Fitting a minibinder to a Caldisphaera putative phosphatase

This site poses a mixed chemical problem. Greasy side chains lie beside charged ones across strands and loops, so a binder must cover nonpolar surface while making up for the water it strips from polar groups. The target is a putative phosphatase from Caldisphaera, annotated as resembling the C-terminal domain of histone macroH2A1.

Target sequence: MHMFKLNNTVILIKLGDITQEEVEAIVNPANSYLIMGGGVAGAIKKKGGKIIEEEALKYSPIDIGKAVLTNAGKLKARFVIHSPTMKYPGELTNENNVRSSIKAALKIALEKGIKSIAFPGMGTGVGGISYNLGAKILIEEIKEFVEKNDHFEIIEIVAYEKEFYDELEKYAVSLLSNRI

Starting binder: MTIPVGFTDEELEKLLRLKNAGNREEMRKFLREIFAKHVNLSDDILEALAERMVETVFRYFKQQ

In silico complex, binder last:
Amino acid sequence: MHMFKLNNTVILIKLGDITQEEVEAIVNPANSYLIMGGGVAGAIKKKGGKIIEEEALKYSPIDIGKAVLTNAGKLKARFVIHSPTMKYPGELTNENNVRSSIKAALKIALEKGIKSIAFPGMGTGVGGISYNLGAKILIEEIKEFVEKNDHFEIIEIVAYEKEFYDELEKYAVSLLSNRI
Amino acid sequence: MTIPVGFTDEELEKLLRLKNAGNREEMRKFLREIFAKHVNLSDDILEALAERMVETVFRYFKQQ
Repeated sequence: MHMFKLNNTVILIKLGDITQEEVEAIVNPANSYLIMGGGVAGAIKKKGGKIIEEEALKYSPIDIGKAVLTNAGKLKARFVIHSPTMKYPGELTNENNVRSSIKAALKIALEKGIKSIAFPGMGTGVGGISYNLGAKILIEEIKEFVEKNDHFEIIEIVAYEKEFYDELEKYAVSLLSNRI
Repeated sequence: MTIPVGFTDEELEKLLRLKNAGNREEMRKFLREIFAKHVNLSDDILEALAERMVETVFRYFKQQ
């Protein structure tokens, strides 16, 4: 695990299962139709219950760049933030859509007063974003948001795969470890 | 202005030991020392940063 502090926010990089995290909200890298079939979305539905998807579907469809908040069913987290990285289930995505998705998740958390949030890899599953690019995007967007907003107590990035965890460490050390 | 602070493996190990021991005051002192190495801020601000981070560590870091 790696830990960084930026302003009043702790940024924590972990290797593990995001569905086990005890934060206020975990982020689902959704599609615009909010169908939770596989990958992280599938794991969230499997561990938290199909009620999560049923609640999300009431908002379907939502554009990339928007997000919705649902209850988290049986998860330890209180909420799930559904933020699309792609329009259709299983579609390839791109850097701009992934950046928009991360921003939307951070924005709704700010608006709802959510002080603790966990991100998985965004777009790095079936969406086809490399671990290198996915790590860069996450660290950059989180850094930018925290620099502009004194809101979060902690932001976690939870990598399922060691390879993604190593890329996250690389970018976090580079971007979040400065001296005066 | 924002100045990010990266924690070394040794610093993180010590924080986790202090967390597991419930040793809030020693953790606050240790965090203050770390922040003072990285930023040139008043004693009052350094104390406030350290105190806030003690609360975050105890809330979100779990014992093994």

Every structure here is modelled, and each verdict comes from computation, not a binding measurement. Each step makes a swap in the binder and is compared with the template, the best design so far.

1. Problem: What does T2->R do in the binder's opening loop? Solution: The predicted effect is negative. Threonine only grazes target L6 and N7, yet with arginine the model cannot place the binder reliably. Such light contacts do not explain the loss, and threonine stays.

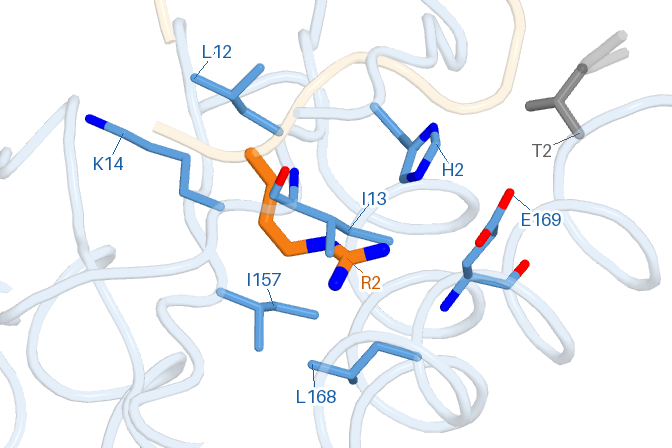
T2->R overlaid on the earlier pose near target H2, L12 and K14, with the old side chain gray, the new one orange and target residues blue. Only one of the repeated predictions is pictured each time, with dashes for its possible hydrogen bonds; the discussion ignores those that don't recur across predictions.

2. Problem: How does P4->Q fare in the binder's strand? Solution: The predicted effect is strongly positive. Glutamine keeps proline's packing on target L6 and L176, adds packing on R179, and hydrogen-bonds to the backbone of target L175 and S177. Its main chain also bonds with that of target R179, while binder I3 and G6 gain backbone bonds to target N7 and N178, respectively. Proline lacks both a backbone NH and a polar side chain, so supplying them plausibly helps. This becomes the template.

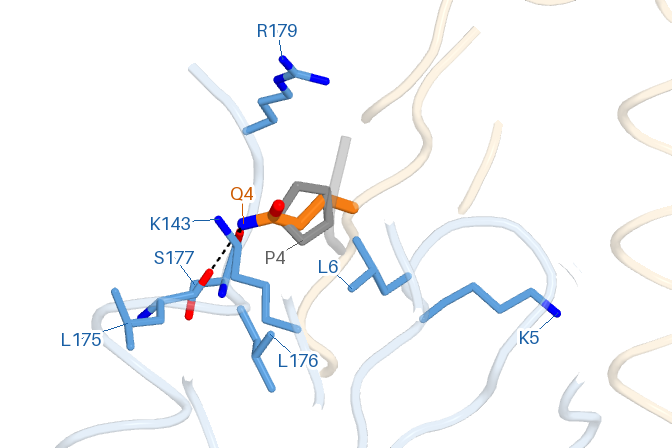
P4->Q with target L6, L175, L176, S177 and R179.

3. Problem: What follows from L16->V in the first helix? Solution: The predicted effect is neutral. Leucine rests against target M1, which the shorter valine hardly reaches, suggesting that this contact contributes little. The template keeps leucine.

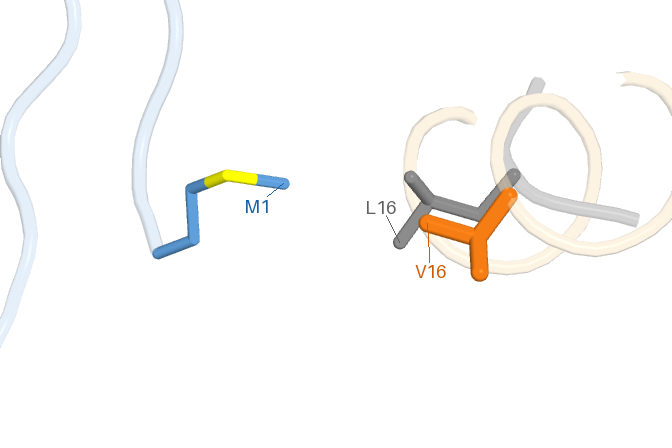
L16->V beside target M1.

4. Problem: What about M1->Q, at the binder's very start? Solution: Here the predicted effect is strongly negative. Either side chain merely brushes target N7. Farther away, binder T56 loses its hydrogen bond to target E153 and its packing on E153 and I154, though the local contacts offer no reason why. Methionine remains.

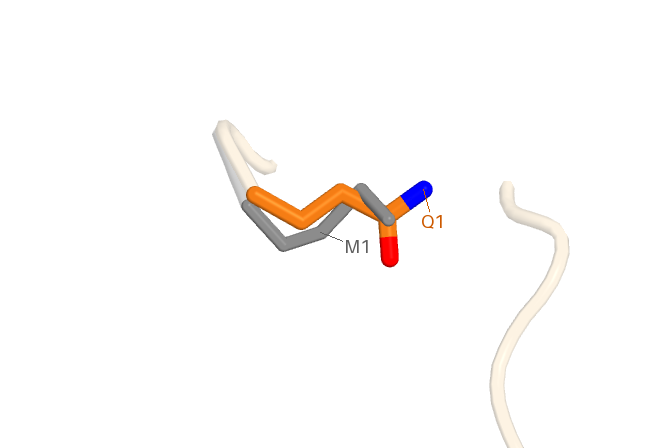
M1->Q, with no target residue close enough to draw.

5. Problem: How does the third helix respond to L49->Q? Solution: The swap has a positive predicted effect. Leucine scarcely meets target K5 and N8, whereas glutamine hydrogen-bonds to both and packs on K5. An amide seems a better match for these polar neighbors. Binder I3 also gains packing on target K5, and binder R52 bonds to the backbone of target N8, although binder T56 slips off target I154. The template now carries Q4 and Q49.

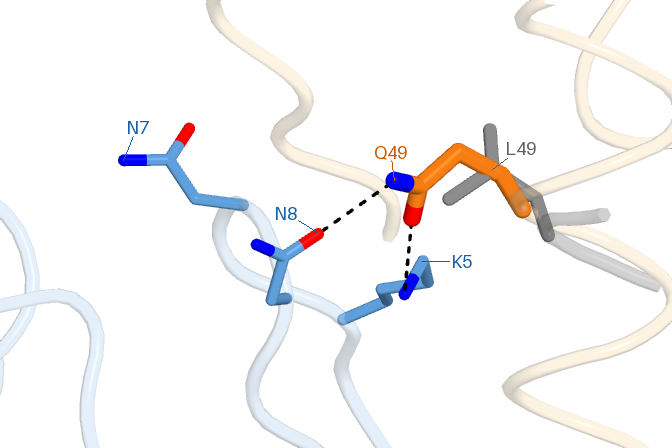
L49->Q with target K5, N7 and N8.

6. Problem: What happens with F7->N in the strand? Solution: The predicted effect is strongly negative. Phenylalanine pairs its backbone with target M3 and lays its ring against target M3 and F4. With asparagine, no dependable binding mode emerges, perhaps because a small amide cannot cover that greasy patch. The swap is dropped.

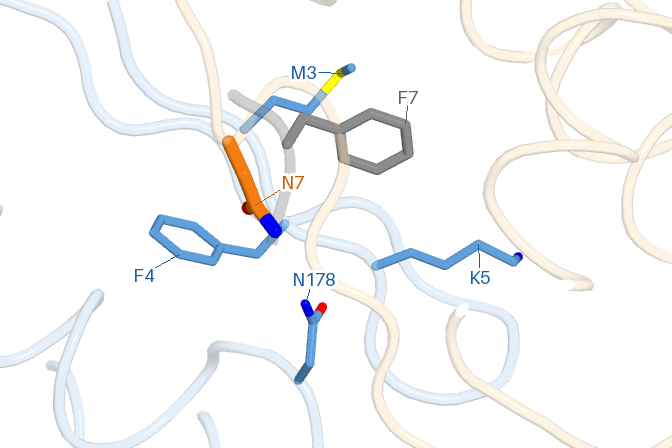
F7->N overlaid on the earlier pose near target M3, F4 and K5.

7. Problem: What does S42->T bring to the loop before the third helix? Solution: Its predicted effect is neutral. Neither residue makes lasting contact with the target, so the extra methyl group has no evident partner. Serine stays.

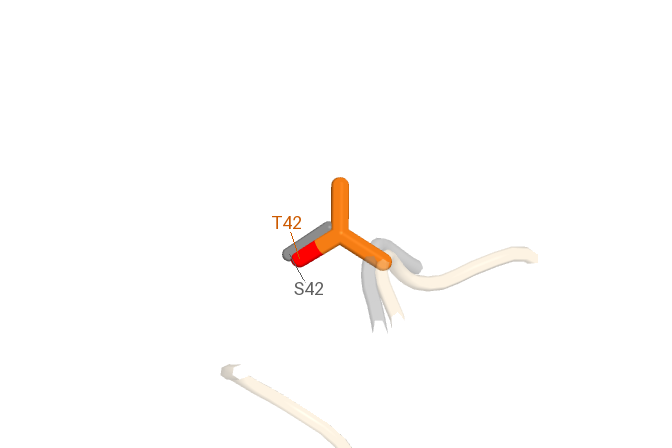
S42->T, with no target residue within drawing range.

8. Problem: And E25->D, in the second helix? Solution: The prediction is essentially unchanged. Both acids carry the same charge, and neither engages the target steadily. Binder T56 regains packing on target I154 without apparent benefit, and the template stands.

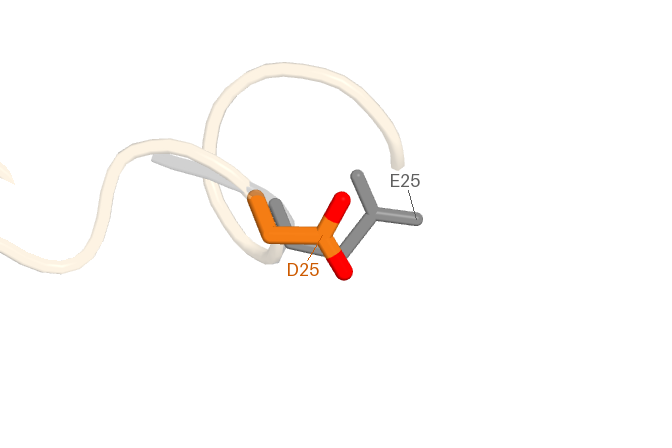
E25->D, with no target residue near enough to show.

9. Problem: How does T56->I play out in the third helix? Solution: The predicted effect is negligible. Isoleucine preserves threonine's packing on target V10 and adds contact with target E153. Either branched side chain seems adequate, and threonine is retained.

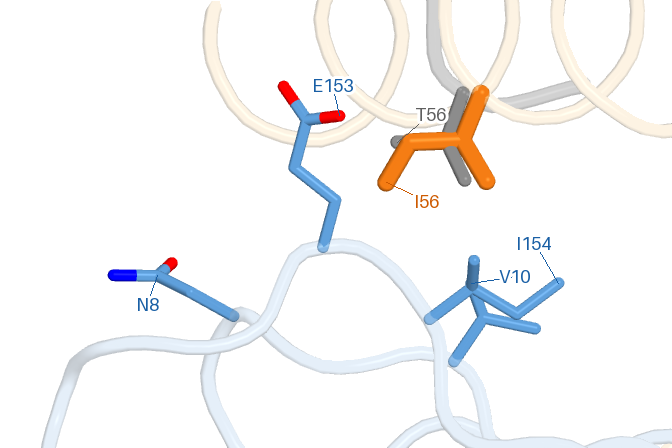
T56->I with target N8, V10, E153 and I154.

10. Problem: What comes of I3->S, just ahead of the strand? Solution: A strongly negative effect is predicted. Isoleucine packs on target K5 while its backbone bonds to target N7, but the serine variant finds no trustworthy pose. Serine has the same backbone groups, so isoleucine's bulk or its taste for extended conformations may be what holds them in place. Isoleucine stays.

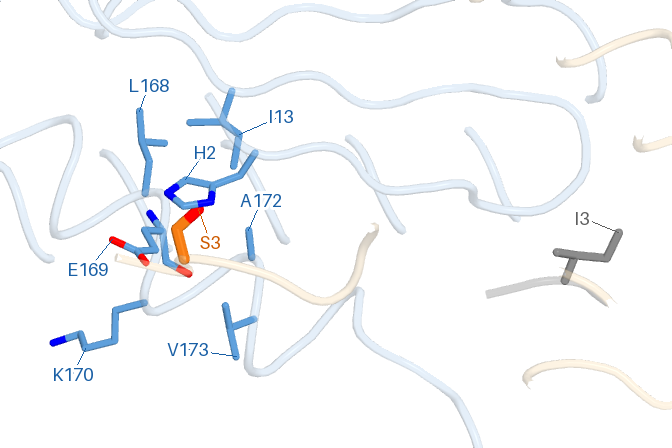
I3->S overlaid on the earlier pose near target H2, I13, L168 and E169.

11. Problem: How does F7->Q fare in the strand? Solution: The predicted effect is strongly negative. Glutamine keeps the backbone bond and packing with target M3 but loses target F4, and binder K62 stops packing on target E22. New packing by binder M53, T56 and V57 does not compensate. Together with step 6, this suggests the position needs a large nonpolar surface, so phenylalanine remains.

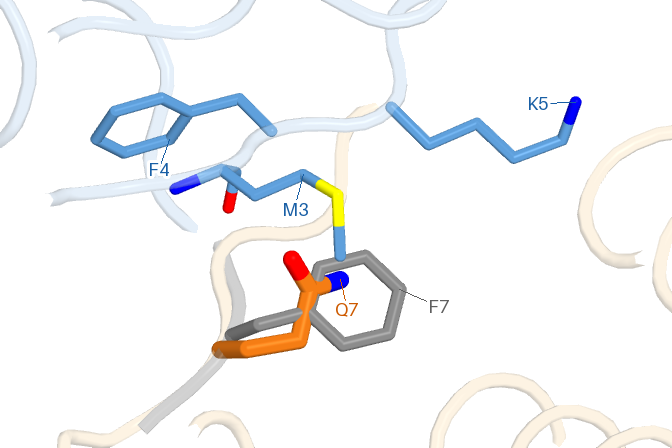
F7->Q with target M3, F4 and K5.

12. Problem: What does L16->M do in the first helix? Solution: The predicted effect is neutral. Like valine, methionine gives up most of leucine's contact with target M1 at no clear cost. The position appears tolerant of these nonpolar alternatives, and the template is unchanged.

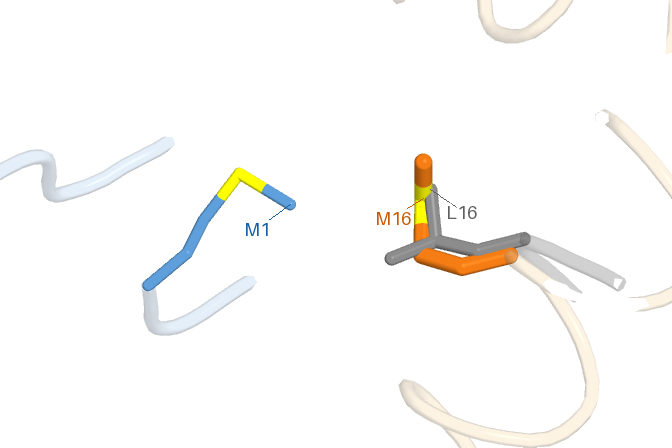
L16->M beside target M1.

13. Problem: What is the result of H38->N in the second helix? Solution: The swap comes out about even in prediction. Histidine hydrogen-bonds to and packs on target N178, while asparagine does both with target R179. Binder G6 and E11 also gain a backbone bond and a salt bridge, respectively, to that arginine, but binder Q4 loses its bond to target S177. It looks like a trade of comparable contacts, and histidine is kept.

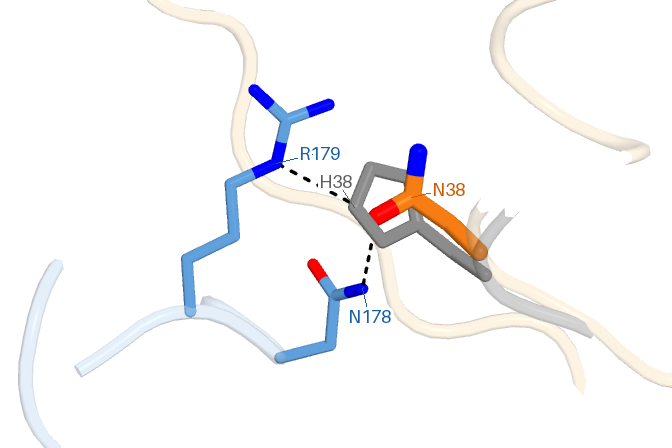
H38->N with target N178 and R179.

14. Problem: What changes with R52->M in the third helix? Solution: The predicted effect is neutral. Methionine still packs on target N8. It forfeits arginine's bond to that residue's backbone but removes a positive charge near target K5, and the two changes may cancel. Arginine stays.

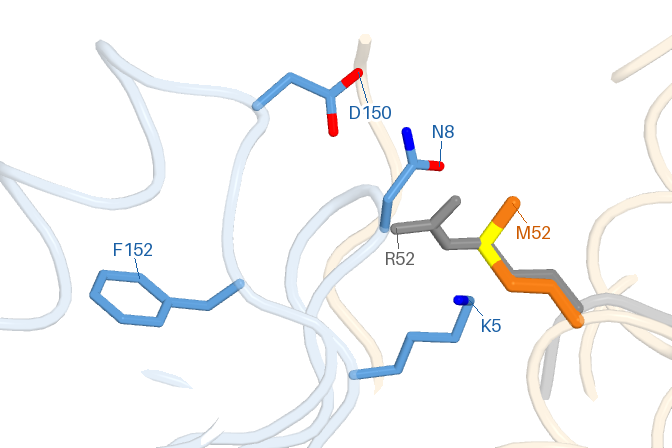
R52->M with target K5, N8, D150 and F152.

15. Problem: How does the strand respond to G6->V? Solution: The predicted effect is negative. Valine packs on target F4 and S177, but glycine's backbone bond to target N178 disappears. Binder H38 also lets go of N178, and binder Q4 loses its bond to target L175. A side chain here probably crowds the target's tail, so glycine remains.

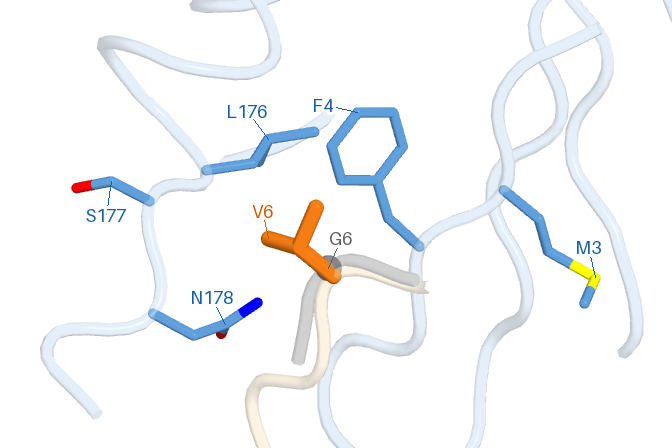
G6->V with target F4, S177 and N178.

16. Problem: What about R52->L in the third helix? Solution: A neutral effect is predicted. Leucine, like methionine, keeps the packing on target N8 while shedding both the hydrogen bond and the like-charge pairing. Binder M53 gains contact with target K5. Arginine seems dispensable, but the template keeps it.

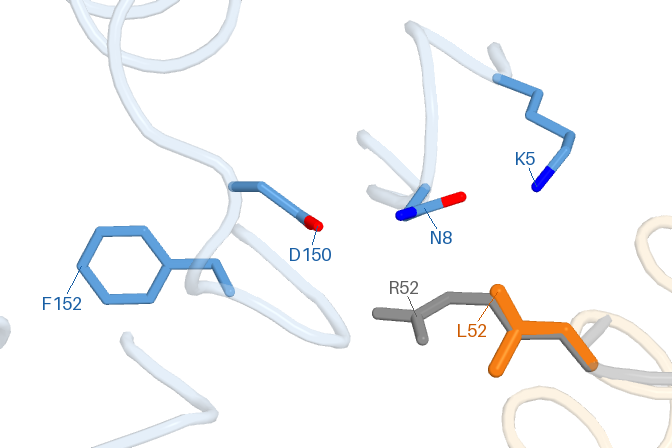
R52->L with target K5, N8, D150 and F152.

17. Problem: What does Y60->W do late in the third helix? Solution: The predicted effect is neutral. Tyrosine hydrogen-bonds to target S116 and E153 and packs on both and on I154. Tryptophan keeps the E153 bond and the S116 and I154 packing, and reaches target V23 and E24. However, the S116 bond goes, as does binder R52's bond to target N8, and binder F61 trades target M1 for I154. Gains and losses apparently balance, and tyrosine stays.

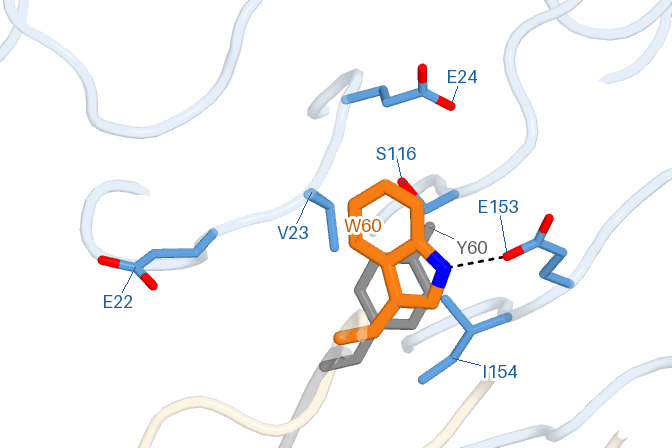
Y60->W with target V23, E24, S116, E153 and I154.

The best design overall carries P4->Q/L49->Q. Its modelled interface is confident, and it is predicted to be far better than the start.

Final binder: MTIQVGFTDEELEKLLRLKNAGNREEMRKFLREIFAKHVNLSDDILEAQAERMVETVFRYFKQQ

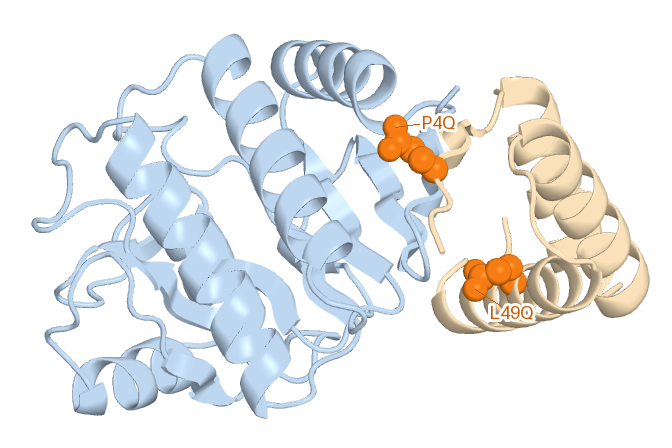
The final complex, with the target pale blue, the binder pale orange and the side chains that differ from the start as orange spheres.

The predictions favor a binder whose positions 3 to 7 run along target M3 to N7, pairing backbone to backbone. They favor isoleucine at binder position 3, glutamine at 4 to bond with the target's tail, glycine at 6 to leave that tail room, and phenylalanine at 7 to cover target M3 and F4. At binder position 49, they prefer an amide facing target K5 and N8.

Position 60 accepts either tested aromatic with a hydrogen-bond donor, and positions 16, 38, 52 and 56 tolerate the swaps tried. Binder L12, M53 and F61 supply nonpolar packing, while R59 and K62 form salt bridges with target E153 and E22, though none was varied. The predictions argue against serine at binder position 3, proline at 4, valine at 6 and amides at 7, and, for less clear reasons, against glutamine at 1 and arginine at 2.